# Reshaping a minibinder for odorant binding protein 27a

The surface this binder covers on odorant binding protein 27a, from Heliconius charithonia, is mostly helical. Leucine, isoleucine, valine and alanine side chains form a nonpolar patch, with charged lysine and glutamate residues alongside.

Target sequence: MNTLWFFLFLSIALVNGRAISKVPPEYAGLILKAAAECIESTGVGADAIQKVVSATLEDSEPFKTFLYCFSSKSGYVDSNGHFIVDQMTKLIGNHKDKAKFIDTLNLCNKSEGGNTLDTMFQATVCFKENSPIHLTI

Starting binder, 77 residues: SLSLIEIIIIIPDLIAVFKDKKIKKKILDILEKGFSNGDEDFLEEVKEILKEPNLSKNEKEALNEIIELYKEYKSQQ

Predicted starting complex, target first:
């Protein structure tokens, strides 16, 4: 075994390293209301909430419809299916990776699908794959 | 301890028990204020909903369970 494999391993580990940031508790009520309203309006089960929480991004119309409803009612996605950067940025406060977080949102907002749901889904997949910060509840 | 994740999974199912959409909306508005801001009027507002004349036994039980989940969550704050 040689030093080349060691450096490749270190590079992979550094790229995959991400911070975790918990959504501030003052947003708890809005998140709860958005979840309950979107279950009612879309007819999906509570397992859609579990998929959102675990970032299990299912490429299906029912899940994308729920995700759009939930993200819009929570105030994080606009009517075009793109992130509202200023609102997303409030979730992380003065985190040391704030500039990279904003850059990722702006990059992912270049996503364009065939419709609003597909645009939102592509932007969300882009964010999951590229964000320096994983948001959790 | 009771997490926010458990709250957002459990409470929507309890809300789904209610038939009247106006009552559902009122419960959700009360919960939004209570979970975010620590609304000191939460119990009084929920007691007003318990006075609704056409609530079923299951709807009253669901609302009581929501109250207990709220109390447990707030006791941890």
């Amino acid at each position: 075994m040689n030093t080349l494999w060691f450096f490749l391993f270190l590079s992979i580990a550094l790229v995959n390293g991400r911070a975790i940031s918990k959504v501030p508790p003052e947003y708890a009520g809005l998140i709860l209301k958005a979840a309950a309203e979107c279950i009612e309006s879309t007819g999906v089960g509570a397992d859609a909430i579990q998929k959102v929480v675990s970032a299990t991004l299912e490429d299906s119309e029912p899940f994308k419809t729920f995700l759009y409803c939930f993200s819009s009612k929570s105030g994080y996605v606009d009517s075009n299916g793109h992130f509202i950067v200023d609102q997303m940025t409030k979730l992380i406060g003065n985190h040391k990776d704030k500039a990279k977080f904003i850059d990722t949102l702006n990059l992912c907002n270049k996503s364009e699908g065939g419709n609003t749901l597909d645009t939102m889904f592509q932007a969300t997949v882009c964010f999951k794959e590229n964000s320096p910060i994983h948001l959790t509840i | 301890s009771l997490s926010l994740i458990e709250i957002i999974i459990i409470i929507p199912d309890l809300i789904a028990v209610f038939k009247d959409k106006k009552i559902k909306k009122k419960i959700l508005d009360i919960l939004e204020k209570g979970f975010s801001n620590g609304d000191e009027d939460f119990l009084e507002e929920v007691k007003e909903i318990l006075k609704e004349p056409n609530l079923s036994k299951n709807e009253k039980e669901a609302l009581n369970e929501i109250i207990e989940l709220y109390k447990e969550y707030k006791s941890q704050q």

Every structure and binding outcome here comes from computation, and nothing has been measured.

At the start, the binder's first helix lays Leu4, several isoleucines and Pro12 across the patch, which includes target Leu32, Ile49 and Ile137. Its second helix adds nonpolar contacts and forms salt bridges, from Asp29 and Glu32 to target Lys33 and from Lys24 to target Glu40.

Each variant is compared with the parent sequence, the best design up to that point. Target residues are labelled as such, and all others belong to the binder.

## 1. Leu4Ile + Glu32His

What happens when a leucine changes its branching and an acid becomes histidine?

Prediction: The variant is far less likely to bind, by the model. In the parent, Leu4 rests on target Ala28 and Ile137, while Glu32 lies against target Gly29 and pairs with target Lys33. The variant has no reliable placement. Histidine is usually neutral, so lost charge attraction may contribute.

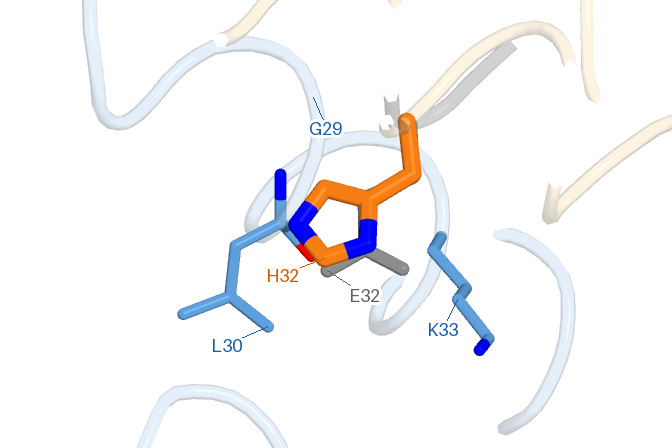
Glu32His overlaid on the parent's pose, with the old side chain gray, the new one orange, and target Gly29, Leu30 and Lys33 blue. The close-ups each come from a single predicted structure, whose polar contacts are dashed; only those that persist from model to model count as bonds in the text.

## 2. Ile5Lys + Ser36Glu

How does the interface respond to a new charge on each helix?

Prediction: The modelled interaction gets much weaker. Lys5 still meets target Val53 and Ile137, but brings a charge to nonpolar neighbours. Ser36 hydrogen-bonds to the backbone of target Glu26 and Gly29, whereas Glu36 only grazes target Glu26, another acid. Ile8 also loses target Leu32 and Ile49. Either mutation could be responsible.

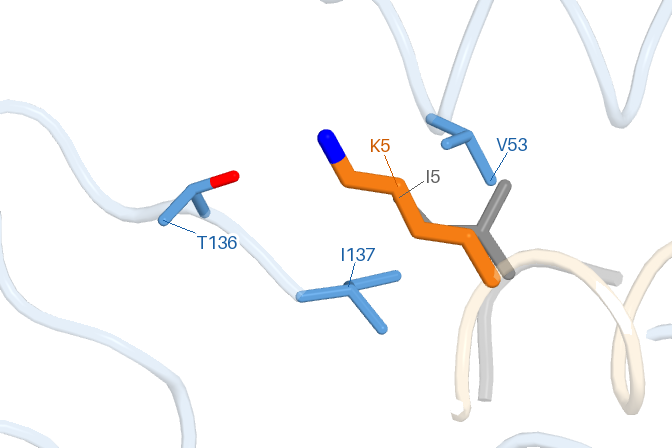
Ile5Lys beside target Val53, Thr136 and Ile137.

## 3. Leu4Met + Leu31Ile

Does it matter which nonpolar side chains fill these two leucine positions?

Prediction: The pair is predicted to be damaging. Met4 keeps target Ala28 and Ile137, and Ile31 keeps target Leu32. Elsewhere, Ile5 loses target Ile137 and Leu28 loses target Ala36, suggesting that the new shapes disturb neighbouring packing.

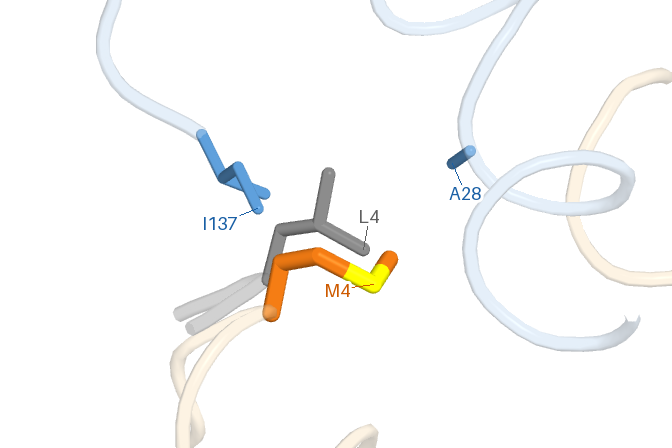
Leu4Met with target Ala28 and Ile137.

## 4. Leu4Pro + Phe35Tyr

What do a proline in the first helix and a hydroxyl in the second do?

Prediction: Predicted affinity is lower. Tyr35 covers target Ala28 and Leu32 as phenylalanine does, but position 4 moves from target Ala28 and Ile137 to target Val23. The binder shifts, and Ile8 leaves target Ile49. Proline's constrained backbone might prompt that movement, though its effect is not isolated.

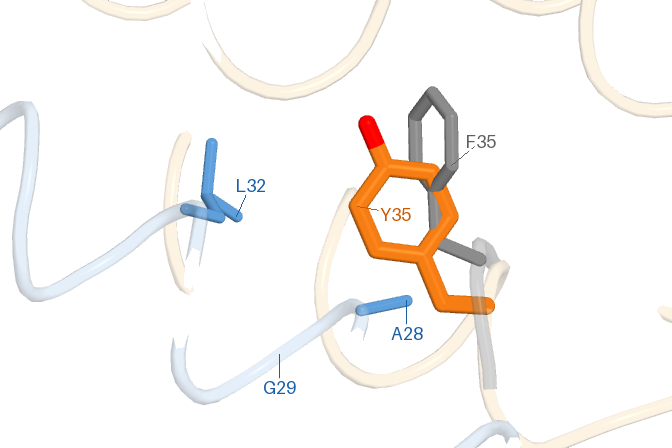
Phe35Tyr near target Ala28, Gly29 and Leu32, with the parent overlaid on the new pose.

## 5. Ile9Gln + Phe35Thr

What if two nonpolar contact residues turn polar?

Prediction: The model makes binding much less likely. The parent sets Ile9 against target Ile49 and Gln50, and Phe35 against target Ala28 and Leu32. No dependable bound arrangement emerges for the variant. Glutamine is costlier to bury, and threonine is probably too small to replace the ring.

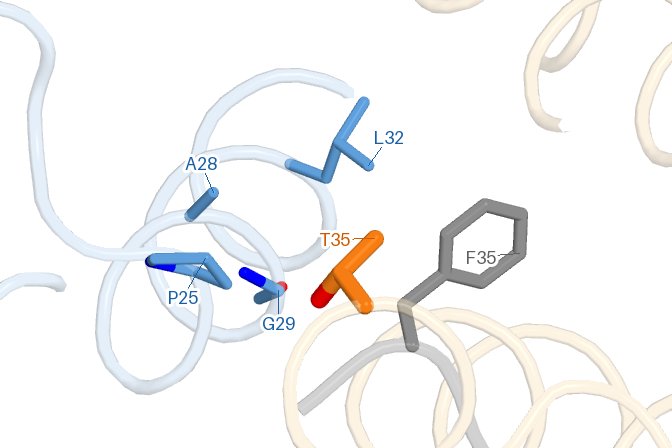
Phe35Thr with target Pro25, Ala28, Gly29 and Leu32.

## 6. Asp29Gly + Glu32Arg

How does the second helix fare with one acid removed and another made basic?

Prediction: These mutations are predicted to be severely damaging. Both original residues form salt bridges with target Lys33, and the variant cannot be placed with confidence. Arginine may repel that lysine, while glycine removes an attraction and can loosen a helix.

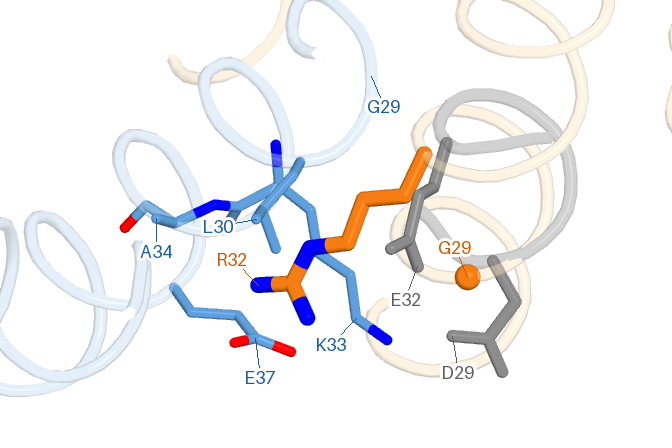
Glu32Arg and Asp29Gly overlaid on the parent's pose, near target Gly29, Lys33 and Glu37.

## 7. Ile8Met + Leu50Lys

What comes of a methionine in the first helix and a lysine in the third?

Prediction: The modelled interaction gets stronger, and this becomes the parent sequence. Met8 retains isoleucine's contacts with target Ile31, Leu32, Ile49 and Ile137, and also reaches target Phe70. Its longer, flexible chain may fit the patch better, even though some second-helix packing is lost. Position 50 has no consistent target contact before or after, but an indirect contribution remains possible.

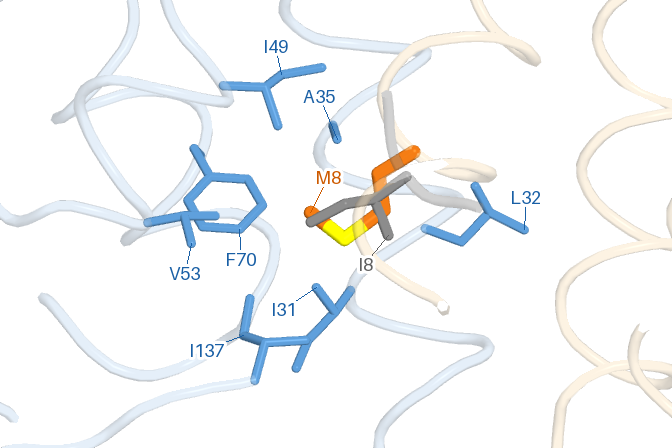
Ile8Met among target Ile31, Leu32, Ile49, Phe70 and Ile137.

## 8. Ile5Leu + Asn54Gly

What follows from exchanging isoleucine for its isomer and putting glycine in a loop?

Prediction: Predicted affinity is higher, so both mutations carry forward. Leu5 keeps target Val53 but gives up target Ile137, and Leu31 regains target Leu32. Meanwhile, Met8 loses target Ile137 and Ile9 loses target Gln50. Neither residue at position 54 steadily touches the target, and the contacts do not readily explain the gain.

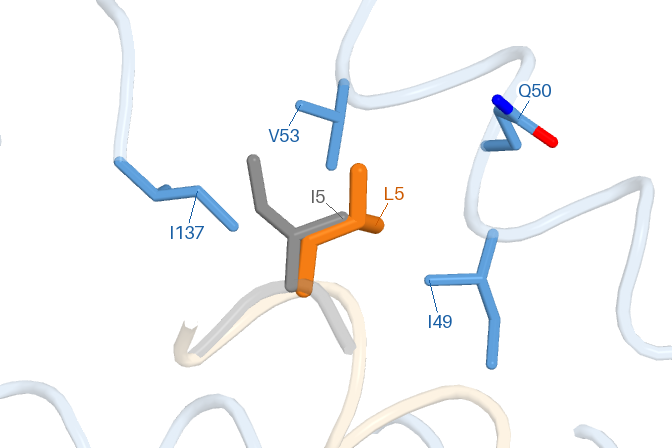
Ile5Leu beside target Ile49, Gln50, Val53 and Ile137.

## 9. Ile7Leu + Tyr73Phe

How does the same isomer swap work at position 7, with a hydroxyl removed from the fourth helix?

Prediction: The variant is less likely to bind, by the model. Leu7 keeps target Leu32, and Phe73 settles against target Ala28, which tyrosine only brushes. Leu31 loses target Leu32, but Met8 and Ile9 gain contacts, so the packing offers no clear explanation.

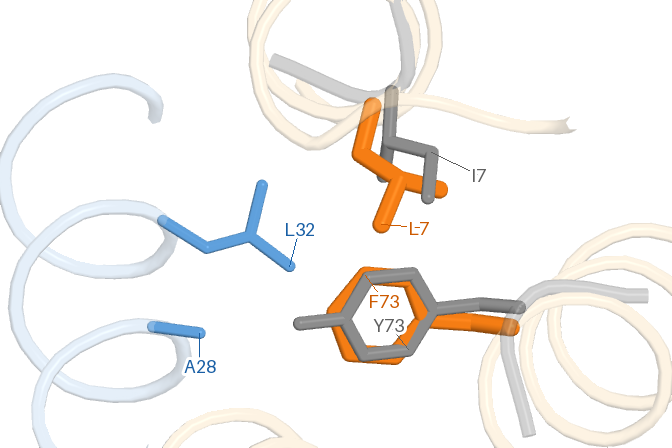
Ile7Leu and Tyr73Phe with target Ala28 and Leu32.

## 10. Ile9Met + Pro12Ile

What happens when the first helix gains another methionine and trades proline for isoleucine?

Prediction: The pair is predicted to be advantageous and joins the parent sequence. Ile9 only skims target Ala46 and Ile49, whereas Met9 lies against target Ala46, Asp47 and Gln50. Ile12 keeps proline's contacts with target Ala36 and Ile39 and adds target Leu32, Ala35, Ala46 and Ile49.

Broader nonpolar coverage plausibly outweighs the contacts lost at positions 4, 5 and 7. Replacing proline also restores a backbone hydrogen-bond donor, which may steady the helix. The share due to each mutation is unknown.

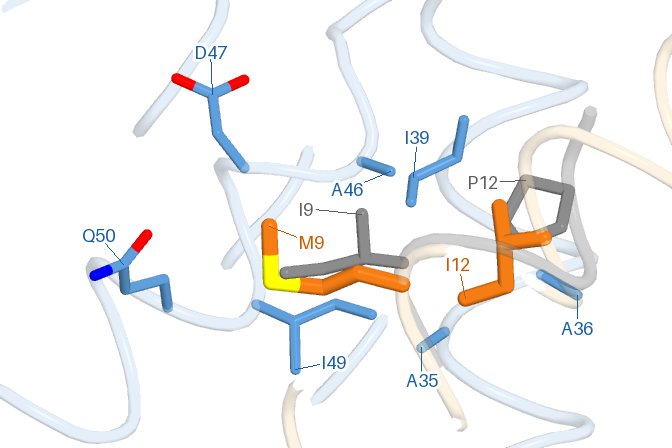
Pro12Ile and Ile9Met with target Ala35, Ala36, Ile39, Ala46, Asp47, Ile49 and Gln50.

## 11. Leu4Tyr + Glu32Asn

What is the effect of a ring at position 4 and a neutral amide at 32?

Prediction: Expected affinity falls sharply. The parent's Leu4 touches target Ile137 and its Glu32 pairs with target Lys33, but the variant's position is uncertain. Tyrosine may be too bulky, and asparagine cannot supply the negative charge.

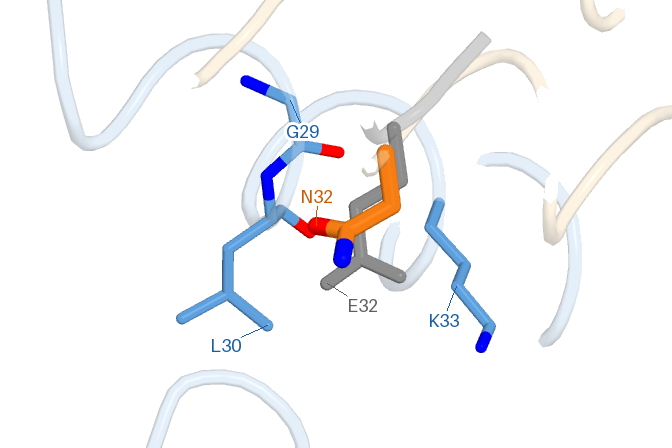
Glu32Asn overlaid on the parent's pose, beside target Gly29, Leu30 and Lys33.

## 12. Leu5Met + Met8Gly

What if methionine appears at position 5 and gives way to glycine at 8?

Prediction: The computed interaction becomes far weaker. Met8 in this parent covers target Ala28, Ile31 and Leu32, while Gly8 hardly reaches target Leu32. Position 5 keeps target Ile137 but loses target Ile49 and Gln50. Glycine probably leaves a gap in the interface and may destabilize the helix.

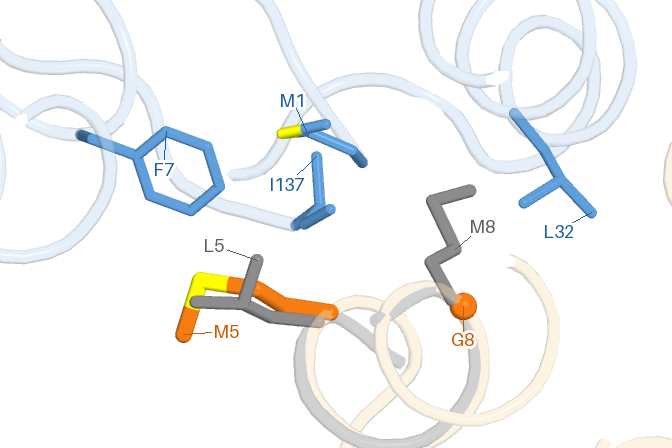
Leu5Met and Met8Gly with target Met1, Phe7, Leu32 and Ile137, the parent overlaid on the new pose.

## 13. Leu5Phe + Tyr73Phe

How does phenylalanine perform at both positions?

Prediction: The combination is predicted to be highly damaging. Phe5 retains target Gln50 and Ile137 but trades target Ile49 for target Val53. Position 73 loses its faint contact with target Pro25 and Ala28. Met9 comes away from target Asp47 and Gln50, so the ring at position 5 may be displacing its neighbours.

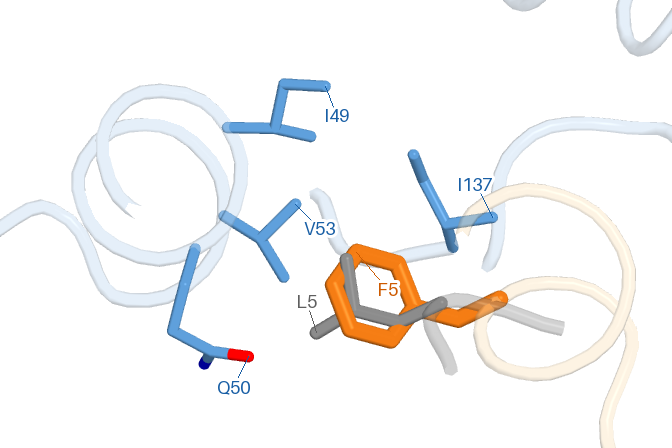
Leu5Phe among target Ile49, Gln50, Val53 and Ile137.

## 14. Ile11Leu + Tyr73Met

What do leucine at position 11 and a flexible chain at 73 change?

Prediction: Modelled affinity is much lower. Leu11 still meets target Leu32, while Met73 lacks tyrosine's light touch on target Pro25 and Ala28. Met9 loses target Gln50 and Ile12 loses target Ala46, but other contacts form, leaving the size of the drop unexplained.

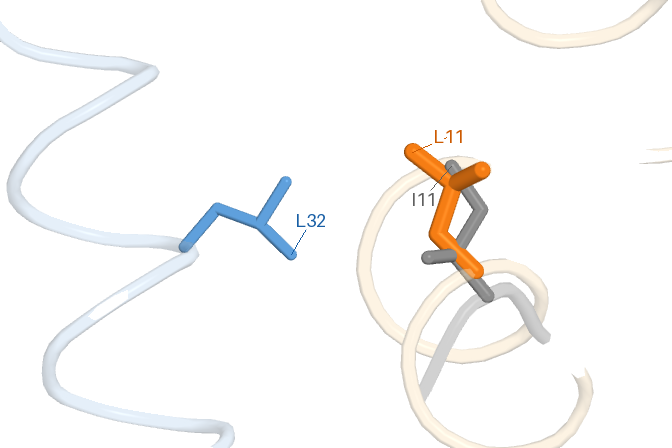
Ile11Leu next to target Leu32.

## 15. Leu28Met + Glu32Asp

How does the second helix respond to a longer nonpolar chain and a shorter acid?

Prediction: The pair is predicted to be tolerated, with about the same result as the parent, which stays in place. Met28 keeps target Ala36 and adds target Glu37. Asp32 remains against target Gly29 and Lys33, exchanging the salt bridge for a hydrogen bond to the backbone of target Leu30. That particular bridge therefore seems dispensable, at least here, where the negative charge remains.

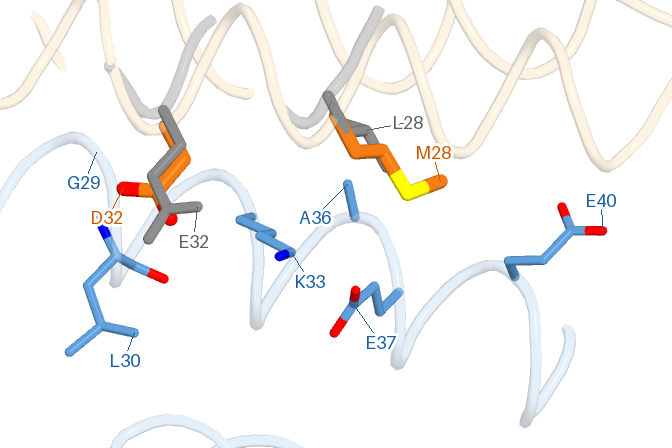
Glu32Asp and Leu28Met with target Gly29, Leu30, Lys33, Ala36 and Glu37.

## 16. Met8Ile + Asn58Asp

What happens when isoleucine returns to position 8 and the fourth helix gains an acid?

Prediction: Binding is far less likely, by the model. Ile8 holds target Leu32 but loses target Ala28 and Ile31, and both Met9 and Ile12 leave target Ala46. Position 58 makes no lasting target contact in either form. Together with variant 7, this suggests that methionine's reach matters, although neither comparison changes position 8 alone.

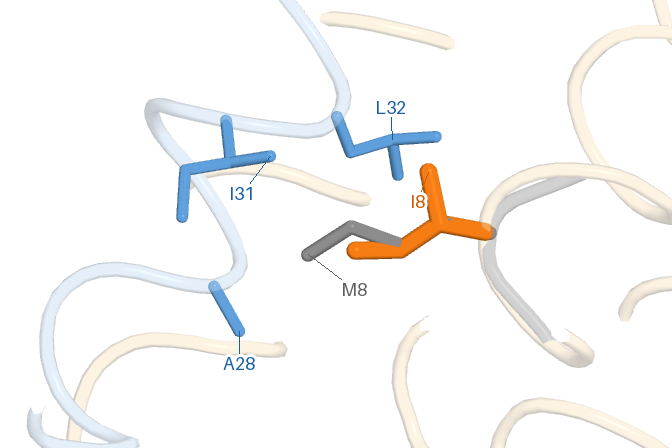
Met8Ile near target Ala28, Ile31 and Leu32, with the parent overlaid on the new pose.

## 17. Leu4Met + Leu28Trp

What results when two leucines become methionine and tryptophan?

Prediction: Predicted affinity drops steeply. The parent's Leu4 meets target Ile137 and its Leu28 meets target Ala36, but the variant yields no trustworthy complex. Crowding by tryptophan is plausible, though Leu4Met also appears in the unfavorable variant 3.

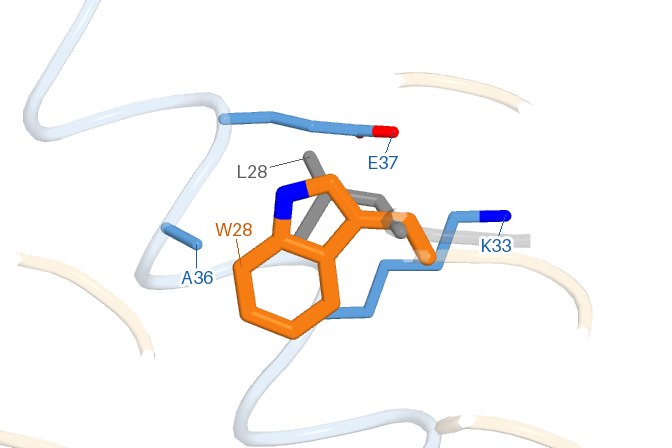
Leu28Trp beside target Lys33, Ala36 and Glu37.

## 18. Ile11Gln + Asp13Leu

What if position 11 turns polar while position 13 turns nonpolar?

Prediction: The modelled interaction weakens greatly. In the parent, Ile11 sits on target Leu32 and Asp13 just brushes target Ala46. Where the variant sits is unresolved. Glutamine may suit its leucine partner poorly, and Leu13 may leave nonpolar surface exposed to water.

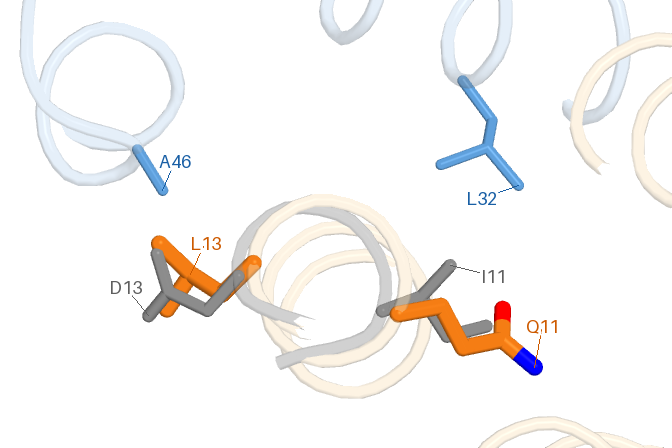
Asp13Leu and Ile11Gln overlaid on the parent's pose, with target Leu32 and Ala46.

## What this target wants from a binder

The best design is variant 10, which carries Ile5Leu + Ile8Met + Ile9Met + Pro12Ile + Leu50Lys + Asn54Gly. Its interface is confidently modelled, and it is predicted to be far more likely to bind than the starting design.

Final sequence: SLSLLEIMMIIIDLIAVFKDKKIKKKILDILEKGFSNGDEDFLEEVKEIKKEPGLSKNEKEALNEIIELYKEYKSQQ

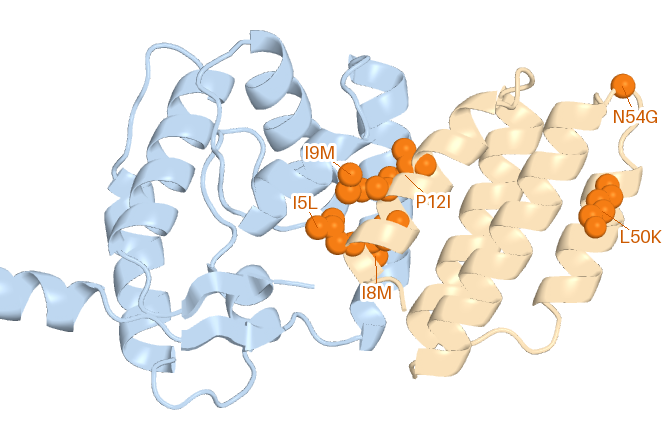
The final complex, with the target pale blue, the binder pale orange and the side chains that differ from the start as orange spheres.

The predictions favor a nonpolar face on the first helix. Met8 covers target Ala28, Ile31 and Leu32, Met9 reaches target Ala46, Asp47 and Gln50, and Ile12 spans the patch between target Leu32 and Ile49. Medium-sized aliphatic side chains complete the face: Leu4 and Leu5 at target Ile137, and Ile11 at target Leu32.

On the second helix, the favored designs keep Leu28, Leu31 and Phe35 for packing, Ser36 for backbone hydrogen bonds, and Lys24 opposite target Glu40. They also keep acids at positions 29 and 32, near target Lys33, with either glutamate or aspartate appearing acceptable at 32.

The predictions disfavor variants that remove that negative charge, shorten Met8, make the nonpolar face polar, or put bulky rings at positions 4, 5 or 28. Every variant replacing Leu4 or Tyr73 also fares worse. Because the mutations come in pairs, each of these single-position preferences remains an inference.